# Tracing a nanobody interface, one replacement at a time

The starting design was a 118-residue nanobody (VHH) that sat against a mostly helical surface of its target, a fungal N-terminal domain-containing protein from leotiomyceta.

Target sequence: MSFGFSSGNFIAAIELANRIRKEFVNAPGQFKAISDEVRGLSITLQDIDINLSDHELNDQQQIRLQEISSSCRNVLNELEETARKYQVLEYKGGSLSIKAKRVWKRLNLEPEDIRKLRDRITSNVLLLSTFLGEISSQIITEAKRGIDQLNQKQNDQE

Starting binder sequence: QVQLQESGGGLVQPGGSLRLSCAASGSTSRIYAMGWYRQVPGKERELVATIFSSGDEIFADSARGRFTISRGNAKNTVYLQMNNLKPEDTAVYYCWSKVRGYSRGSTWGQGTQVTVSS

Modelled complex:
């Protein structure tokens, strides 16, 4: 339980994001933005997963990544529950177009809630991107420190 | 234990098409996703497209509407069809794969050059 993020946790979040994206892909105009924004989140999660495969995070970094991941899953779970709520109200046998309209109708009725969900999606993308940038910067700094140590050993031999 | 072999890169005129192939070998049964990254010299790699074992596909903005991704009949080969190519698409394209579970991690191909002359 102390390990905050594993490849398996990221895979689950990526799969959830992709399901949510597909639920909204055929939604009417203003709700198409959710599909695009969740697509961006899925891509960012994939970037993190791929770039962290071989990097050991310290305890602080693991806690921070776990917090961001929980935030991502929370917003995705809210979107999934919203879609599921409308599906429960549906009569069976609808077309994909009809299914998309059900989801859009729910989201359309509460513009402020839609804006908040979209803001949370894009905020999580920013948090993840910032985190990845910080890890990348740390890798560069560690490499520079190693180079400096080699140079100092070389100077000491002179 | 997955090995990836790419092919299909080359030189093409703007507006042209290329099809990249990536063949996976080794312990492929646990592959959950395969896809393509590209890298322009001096820039970070960027995701182009992913195809998941479920059959779901995802594309970066730069590829949407122009590129498609698919699996071969054996499901160990992934294709990236690139249409309406632009000079901005010039890059080294890397196939990658990711396995499910606790095993590490990403596997990358050697890269294949795509050049779109202006």

The binder's CDR2 lay along target residues I14, N18, R21, K22, R39 and Q46. Its Y37, W96 and W108 gathered around the target's I50, while CDR3 made salt bridges to the target's E15 and D49. Numbering runs sequentially along each chain and follows no antibody scheme.

All structures, and all verdicts on whether binding rose, fell or held steady, were computed rather than measured. Each mutant carried one replacement in the baseline, meaning the best design up to that point.

## 1. S to R at position 103

The binder with S to R at position 103 was predicted to be a stronger hit than the starting design. This CDR3 serine had no stable contact, whereas arginine made a backbone hydrogen bond with the target's S53, so loop placement may have mattered more than charge. The mutant became the baseline.

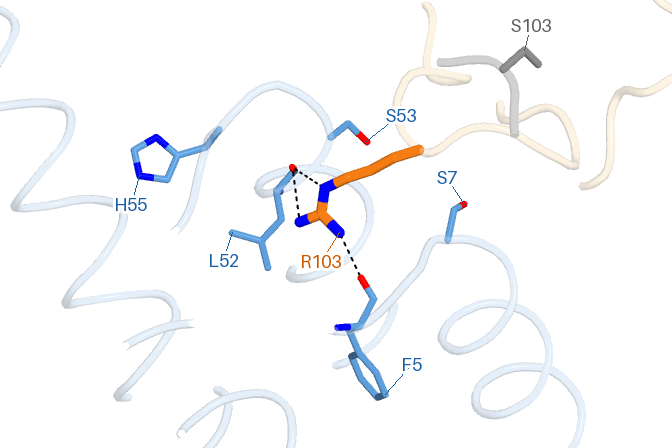
S to R at position 103 near target S53, with the old binder laid onto the new pose (old side chain gray, new one orange, target residues blue). Only one of the repeated predictions is pictured each time, with dashes for its possible hydrogen bonds; a bond that most other predictions lack is treated as absent in the text.

## 2. I to W at position 58

For I to W at position 58, the predicted effect on binding was highly unfavorable. The CDR2 isoleucine had rested against the target's R39 and I43. With tryptophan, the binder could not be placed reliably, perhaps because the large ring did not fit. Isoleucine stayed.

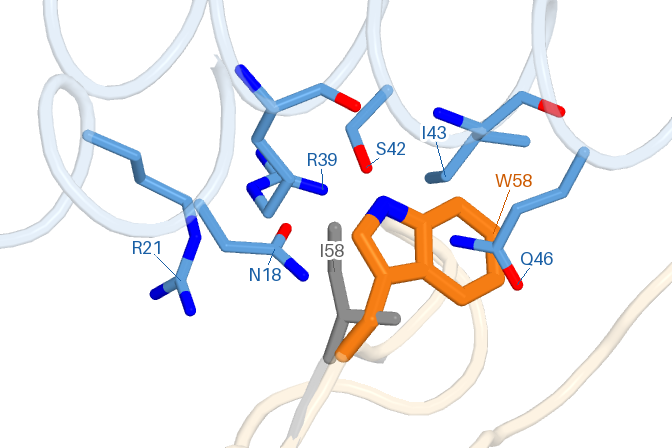
I to W at position 58, laid onto the earlier pose near target R39 and I43.

## 3. S to D at position 106

Swapped into the baseline, S to D at position 106 severely impaired predicted binding. The CDR3 serine had hydrogen-bonded to the target's S53, and the mutant gave no trustworthy pose. A negative charge may be poorly tolerated near the target's acidic D49 and nonpolar I50. The replacement was dropped.

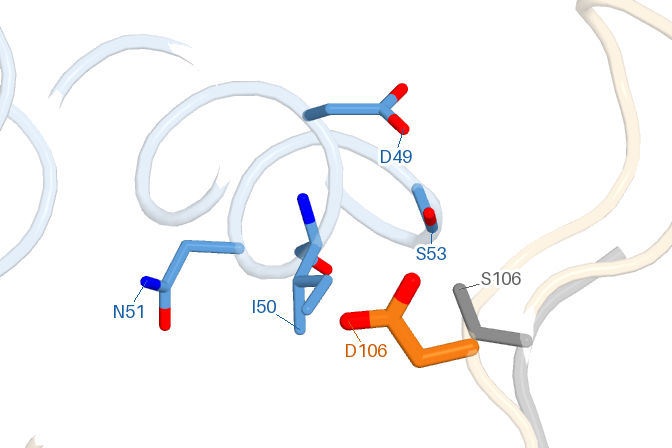
S to D at position 106, laid onto the earlier pose near target D49, I50 and S53.

## 4. R to T at position 100

With R to T at position 100, the binder was a weaker predicted hit. The CDR3 arginine had leaned on the target's I11 and formed a salt bridge with its E15. Short, neutral threonine only grazed I11, and a hydrogen bond from binder R45 to target N51 also disappeared. Arginine, probably useful for both reach and charge, was kept.

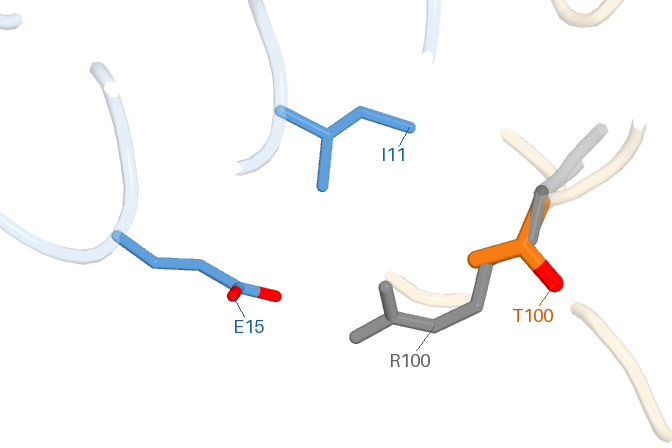
R to T at position 100, with target I11 and E15.

## 5. F to Y at position 52

The computed effect of F to Y at position 52 was strongly unfavorable for binding. Phenylalanine in CDR2 had nestled against the target's I14 and N18, but tyrosine left the binder's placement uncertain. Its extra hydroxyl may have lacked room or a hydrogen-bonding partner. The baseline stood.

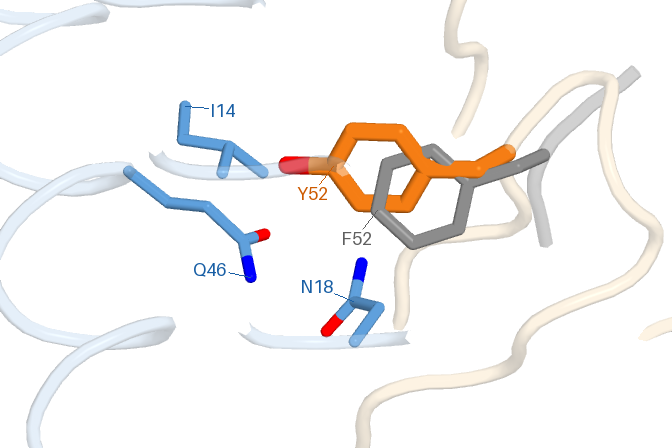
F to Y at position 52, with target I14, N18 and Q46.

## 6. R to T at position 104

Introducing R to T at position 104 left predicted binding about the same. This CDR3 arginine had only brushed the target's S53 and D54, and threonine still brushed S53. The backbone hydrogen bond between binder R103 and target S53 was lost at no evident cost. The replacement was not adopted.

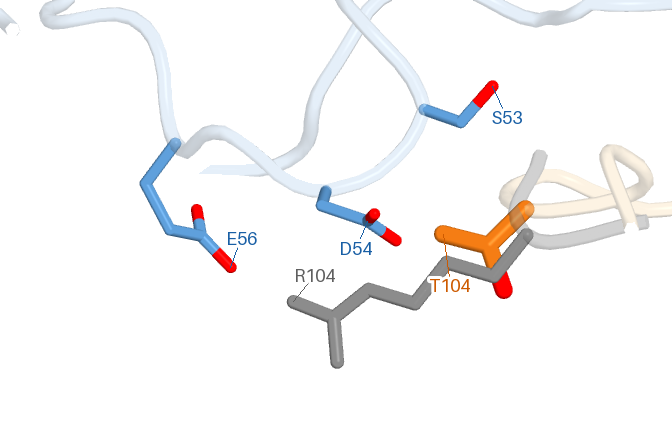
R to T at position 104, with target S53, D54 and E56.

## 7. T to S at position 50

The binder with T to S at position 50 was a stronger predicted hit and became the baseline. At this CDR2 site, serine kept the hydrogen bond to the target's Q46 but gave up threonine's packing against it.

Elsewhere, binder D56 settled against target N18, and binder S106 hydrogen-bonded to the backbone of target I50. Binder E57 lost its backbone hydrogen bond to target R21, and binder I58 its packing on target R39. The gain may have come from this wider readjustment.

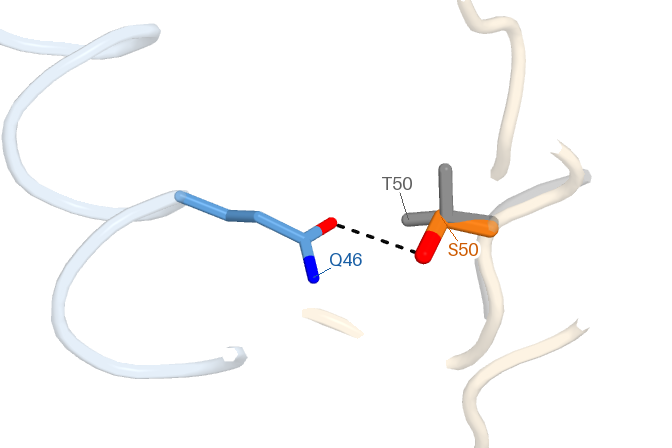
T to S at position 50, with target Q46.

## 8. I to F at position 58

For I to F at position 58, the modelled effect on binding was very unfavorable. Isoleucine had contacted the target's N18 and I43, while phenylalanine reached its R21, R39, S42 and I43. Binder L47 also gained packing on target Q46, and binder S106 a hydrogen bond to target S53. These richer contacts do not explain the drop, though the ring may have been an awkward shape. Isoleucine remained.

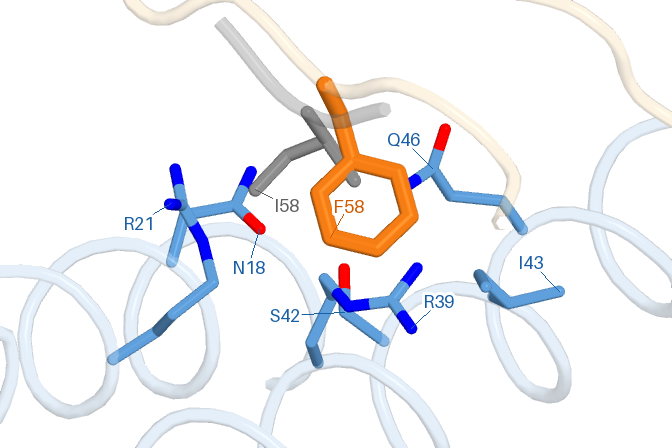
I to F at position 58, with target N18, R21, R39, S42 and I43.

## 9. R to K at position 103

Placed in the baseline, R to K at position 103 hardly altered expected binding. By now arginine only skimmed the target's F3, S53 and D54, and the similarly charged lysine skimmed the latter two. New packing between binder L47 and target Q46 brought no clear benefit, so arginine stayed.

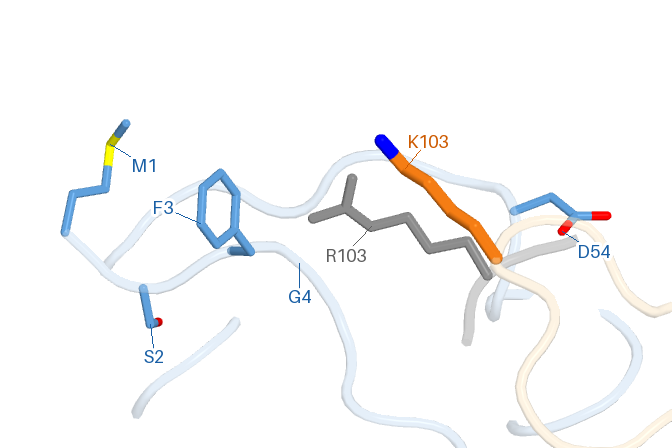
R to K at position 103, with target F3 and D54.

## 10. G to S at position 101

The binder with G to S at position 101 was predicted to be a hit comparable to the baseline. The CDR3 glycine had made glancing contact with the target's I11, and serine found no lasting partner. Little seemed to be at stake here, and glycine was retained.

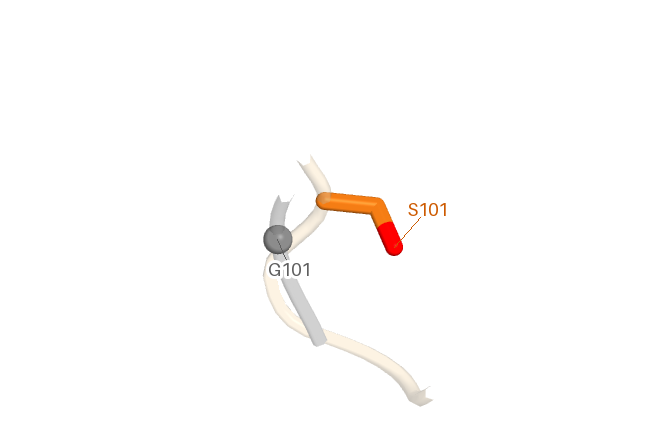
G to S at position 101, with no target residue close enough to draw.

## 11. S to V at position 106

The predicted effect of S to V at position 106 was favorable for binding. Serine's hydrogen bond to the backbone of target I50 gave way to valine packing against that residue, and binder L47 gained contact with target Q46. A small nonpolar group plausibly suited a patch already lined by the binder's aromatic rings, which would also fit aspartate's poor showing. Valine was carried forward.

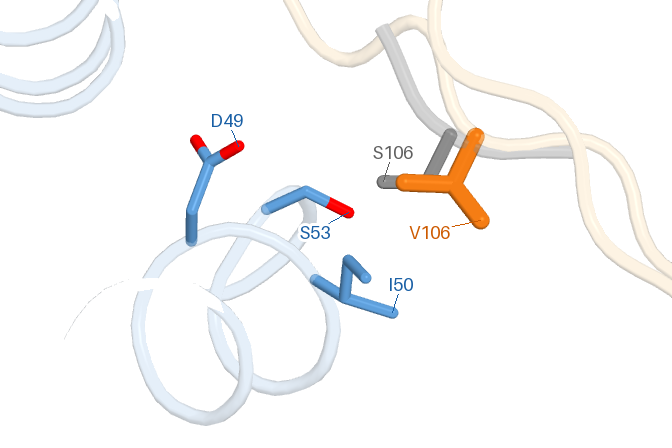
S to V at position 106, with target D49, I50 and S53.

## 12. F to V at position 52

Swapped into the new baseline, F to V at position 52 sharply reduced predicted binding. Phenylalanine had pressed against the target's I14 and Q46, whereas valine, probably too short, held no steady contact. Target Q46 gained packing from binder W96 but lost it from binder L47. The mutant was set aside.

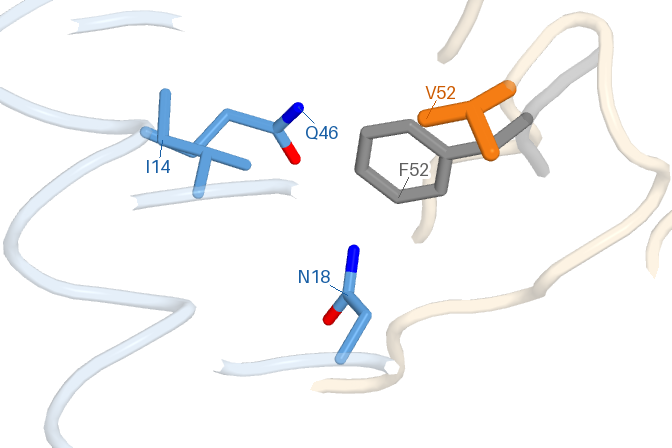
F to V at position 52, with target I14, N18 and Q46.

## 13. F to M at position 52

With F to M at position 52, the binder was computed to be a weaker hit. Methionine kept contact with the target's I14 but traded its Q46 for E15, while binder K98 gained packing on target I50. A long, flexible nonpolar chain appeared to be only a partial substitute for the flat ring. Phenylalanine stayed.

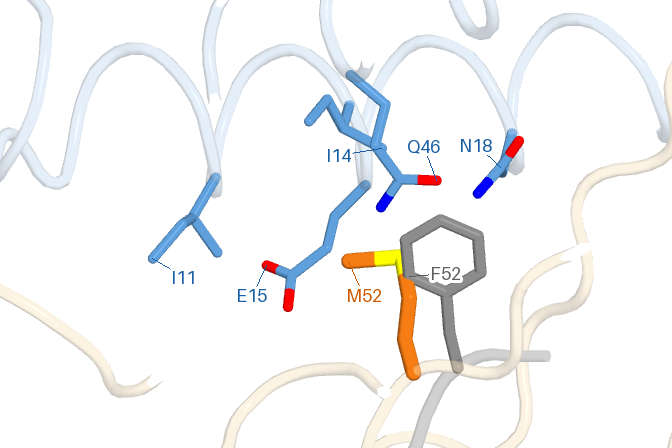
F to M at position 52, with target I14, E15 and Q46.

## 14. I to A at position 58

For I to A at position 58, the expected effect on binding was highly unfavorable. Isoleucine's packing against the target's N18 and I43 dwindled to faint contact with its S42, I43 and Q46. Neighboring binder residue F59 also lost its backbone hydrogen bond to target R39. Too little bulk seemed to be a problem here, as did too much, and isoleucine was kept.

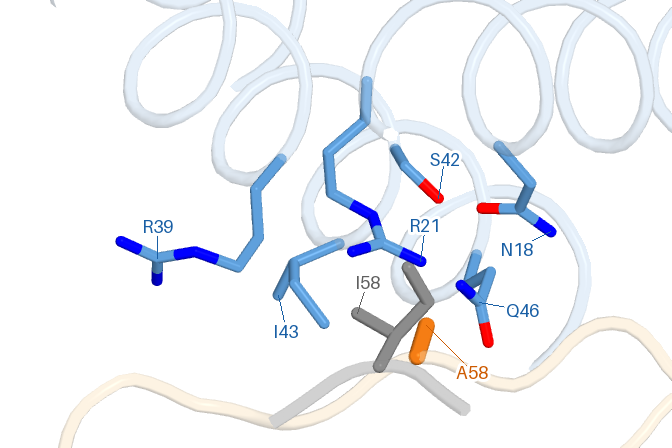
I to A at position 58, with target N18, R39, S42, I43 and Q46.

## 15. V to L at position 99

Introducing V to L at position 99 made no appreciable difference to predicted binding. The CDR3 valine had no consistent target contact, and the longer leucine only just reached the target's I11, apparently too lightly to matter. The baseline was unchanged.

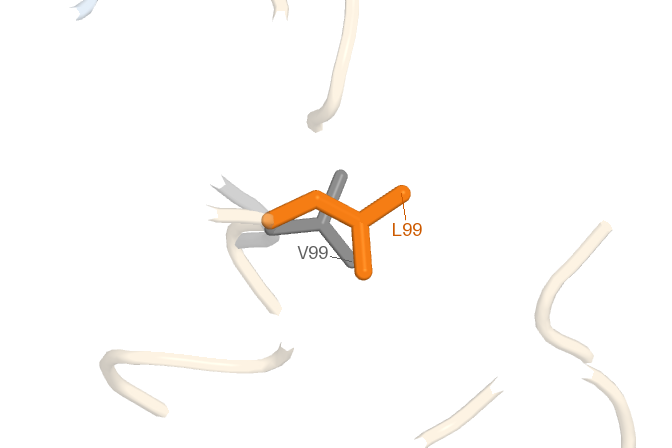
V to L at position 99, with no target residue near enough to draw.

## 16. Y to W at position 32

The binder with Y to W at position 32 was a comparable predicted hit. This CDR1 tyrosine had rested on the target's I11 and hydrogen-bonded to its D49. Tryptophan spread across the target's I11, I14 and E15 and bonded to E15 instead. The gains and the loss may have balanced out, and tyrosine remained.

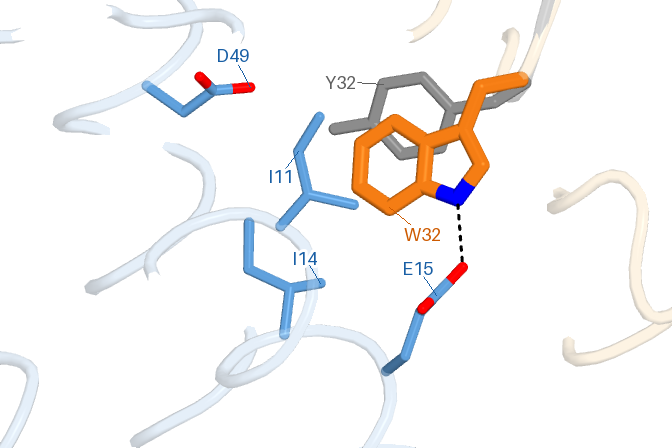
Y to W at position 32, with target I11, I14, E15 and D49.

## 17. S to T at position 50

The computed effect of S to T at position 50 was roughly neutral for binding. Threonine kept the hydrogen bond to target Q46 and restored packing there. Binder K98 gained a hydrogen bond to target S7, and binder R104 a salt bridge to target D54. Serine stayed, although its earlier advantage may have depended on context, since the binder now carried V106.

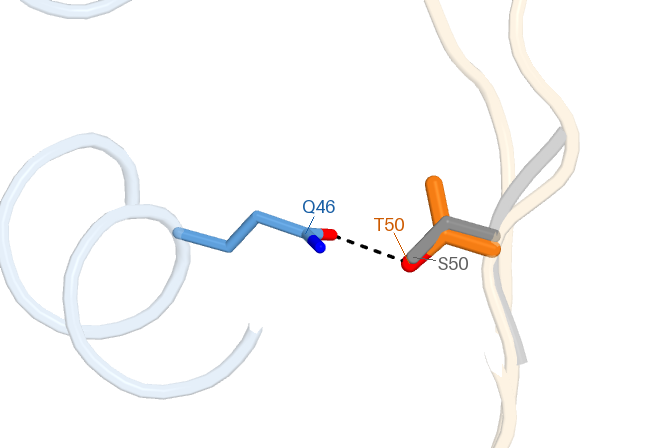
S to T at position 50, with target Q46.

## 18. R to G at position 103

Swapped into the baseline, R to G at position 103 left modelled binding essentially unchanged. Arginine no longer held a stable target contact, and glycine merely grazed the target's S53. This argued against a need for positive charge here, but gave no reason to adopt glycine.

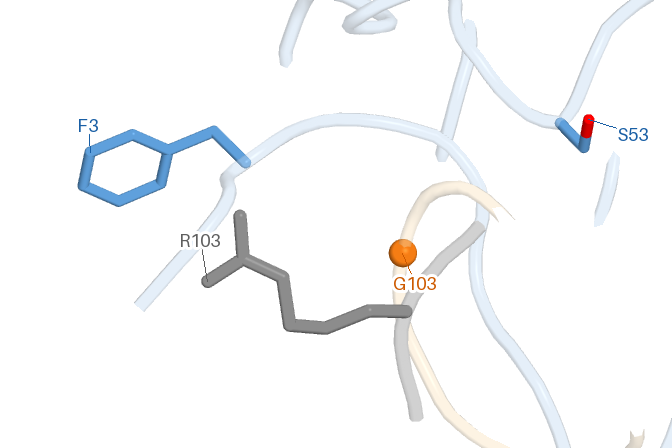
R to G at position 103, with target F3 and S53.

## The final design

The best design overall was mutant 11, which combined S to R at position 103, T to S at position 50 and S to V at position 106. It was predicted to bind far better than the starting design, and its interface was modelled with confidence.

Final binder sequence: QVQLQESGGGLVQPGGSLRLSCAASGSTSRIYAMGWYRQVPGKERELVASIFSSGDEIFADSARGRFTISRGNAKNTVYLQMNNLKPEDTAVYYCWSKVRGYRRGVTWGQGTQVTVSS

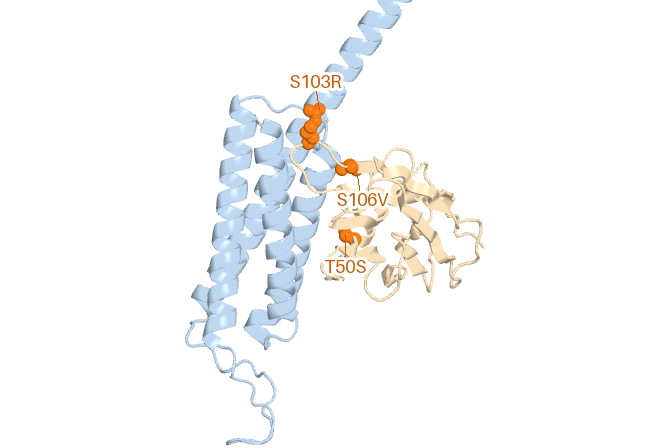
The whole final complex, with the target pale blue, the binder pale orange and side chains that differ from the start as orange spheres.

## What this target wants from a binder

The predictions favored closely fitted nonpolar side chains in the binder's CDR2: phenylalanine at 52 against target I14 and Q46, and isoleucine at 58 against target N18 and I43. At binder position 50, either serine or threonine supplied a hydrogen bond to target Q46, with serine ahead in one background only.

In CDR3, they favored valine at 106, joining binder Y37, W96 and W108 around target I50, and a long, positive arginine at 100 facing target E15. Salt bridges from binder D56, D61, R64 and K98 to target K22, R39, D36 and D49, respectively, appeared in both the starting and final designs, though those positions were never varied.

Binder positions 32, 99, 101 and 104 tolerated the replacements tried, and 103 accepted lysine or glycine in place of arginine. The predictions argued against an aromatic ring or alanine at 58, an added hydroxyl or loss of the ring at 52, an acidic group at 106, and a short, neutral side chain at 100.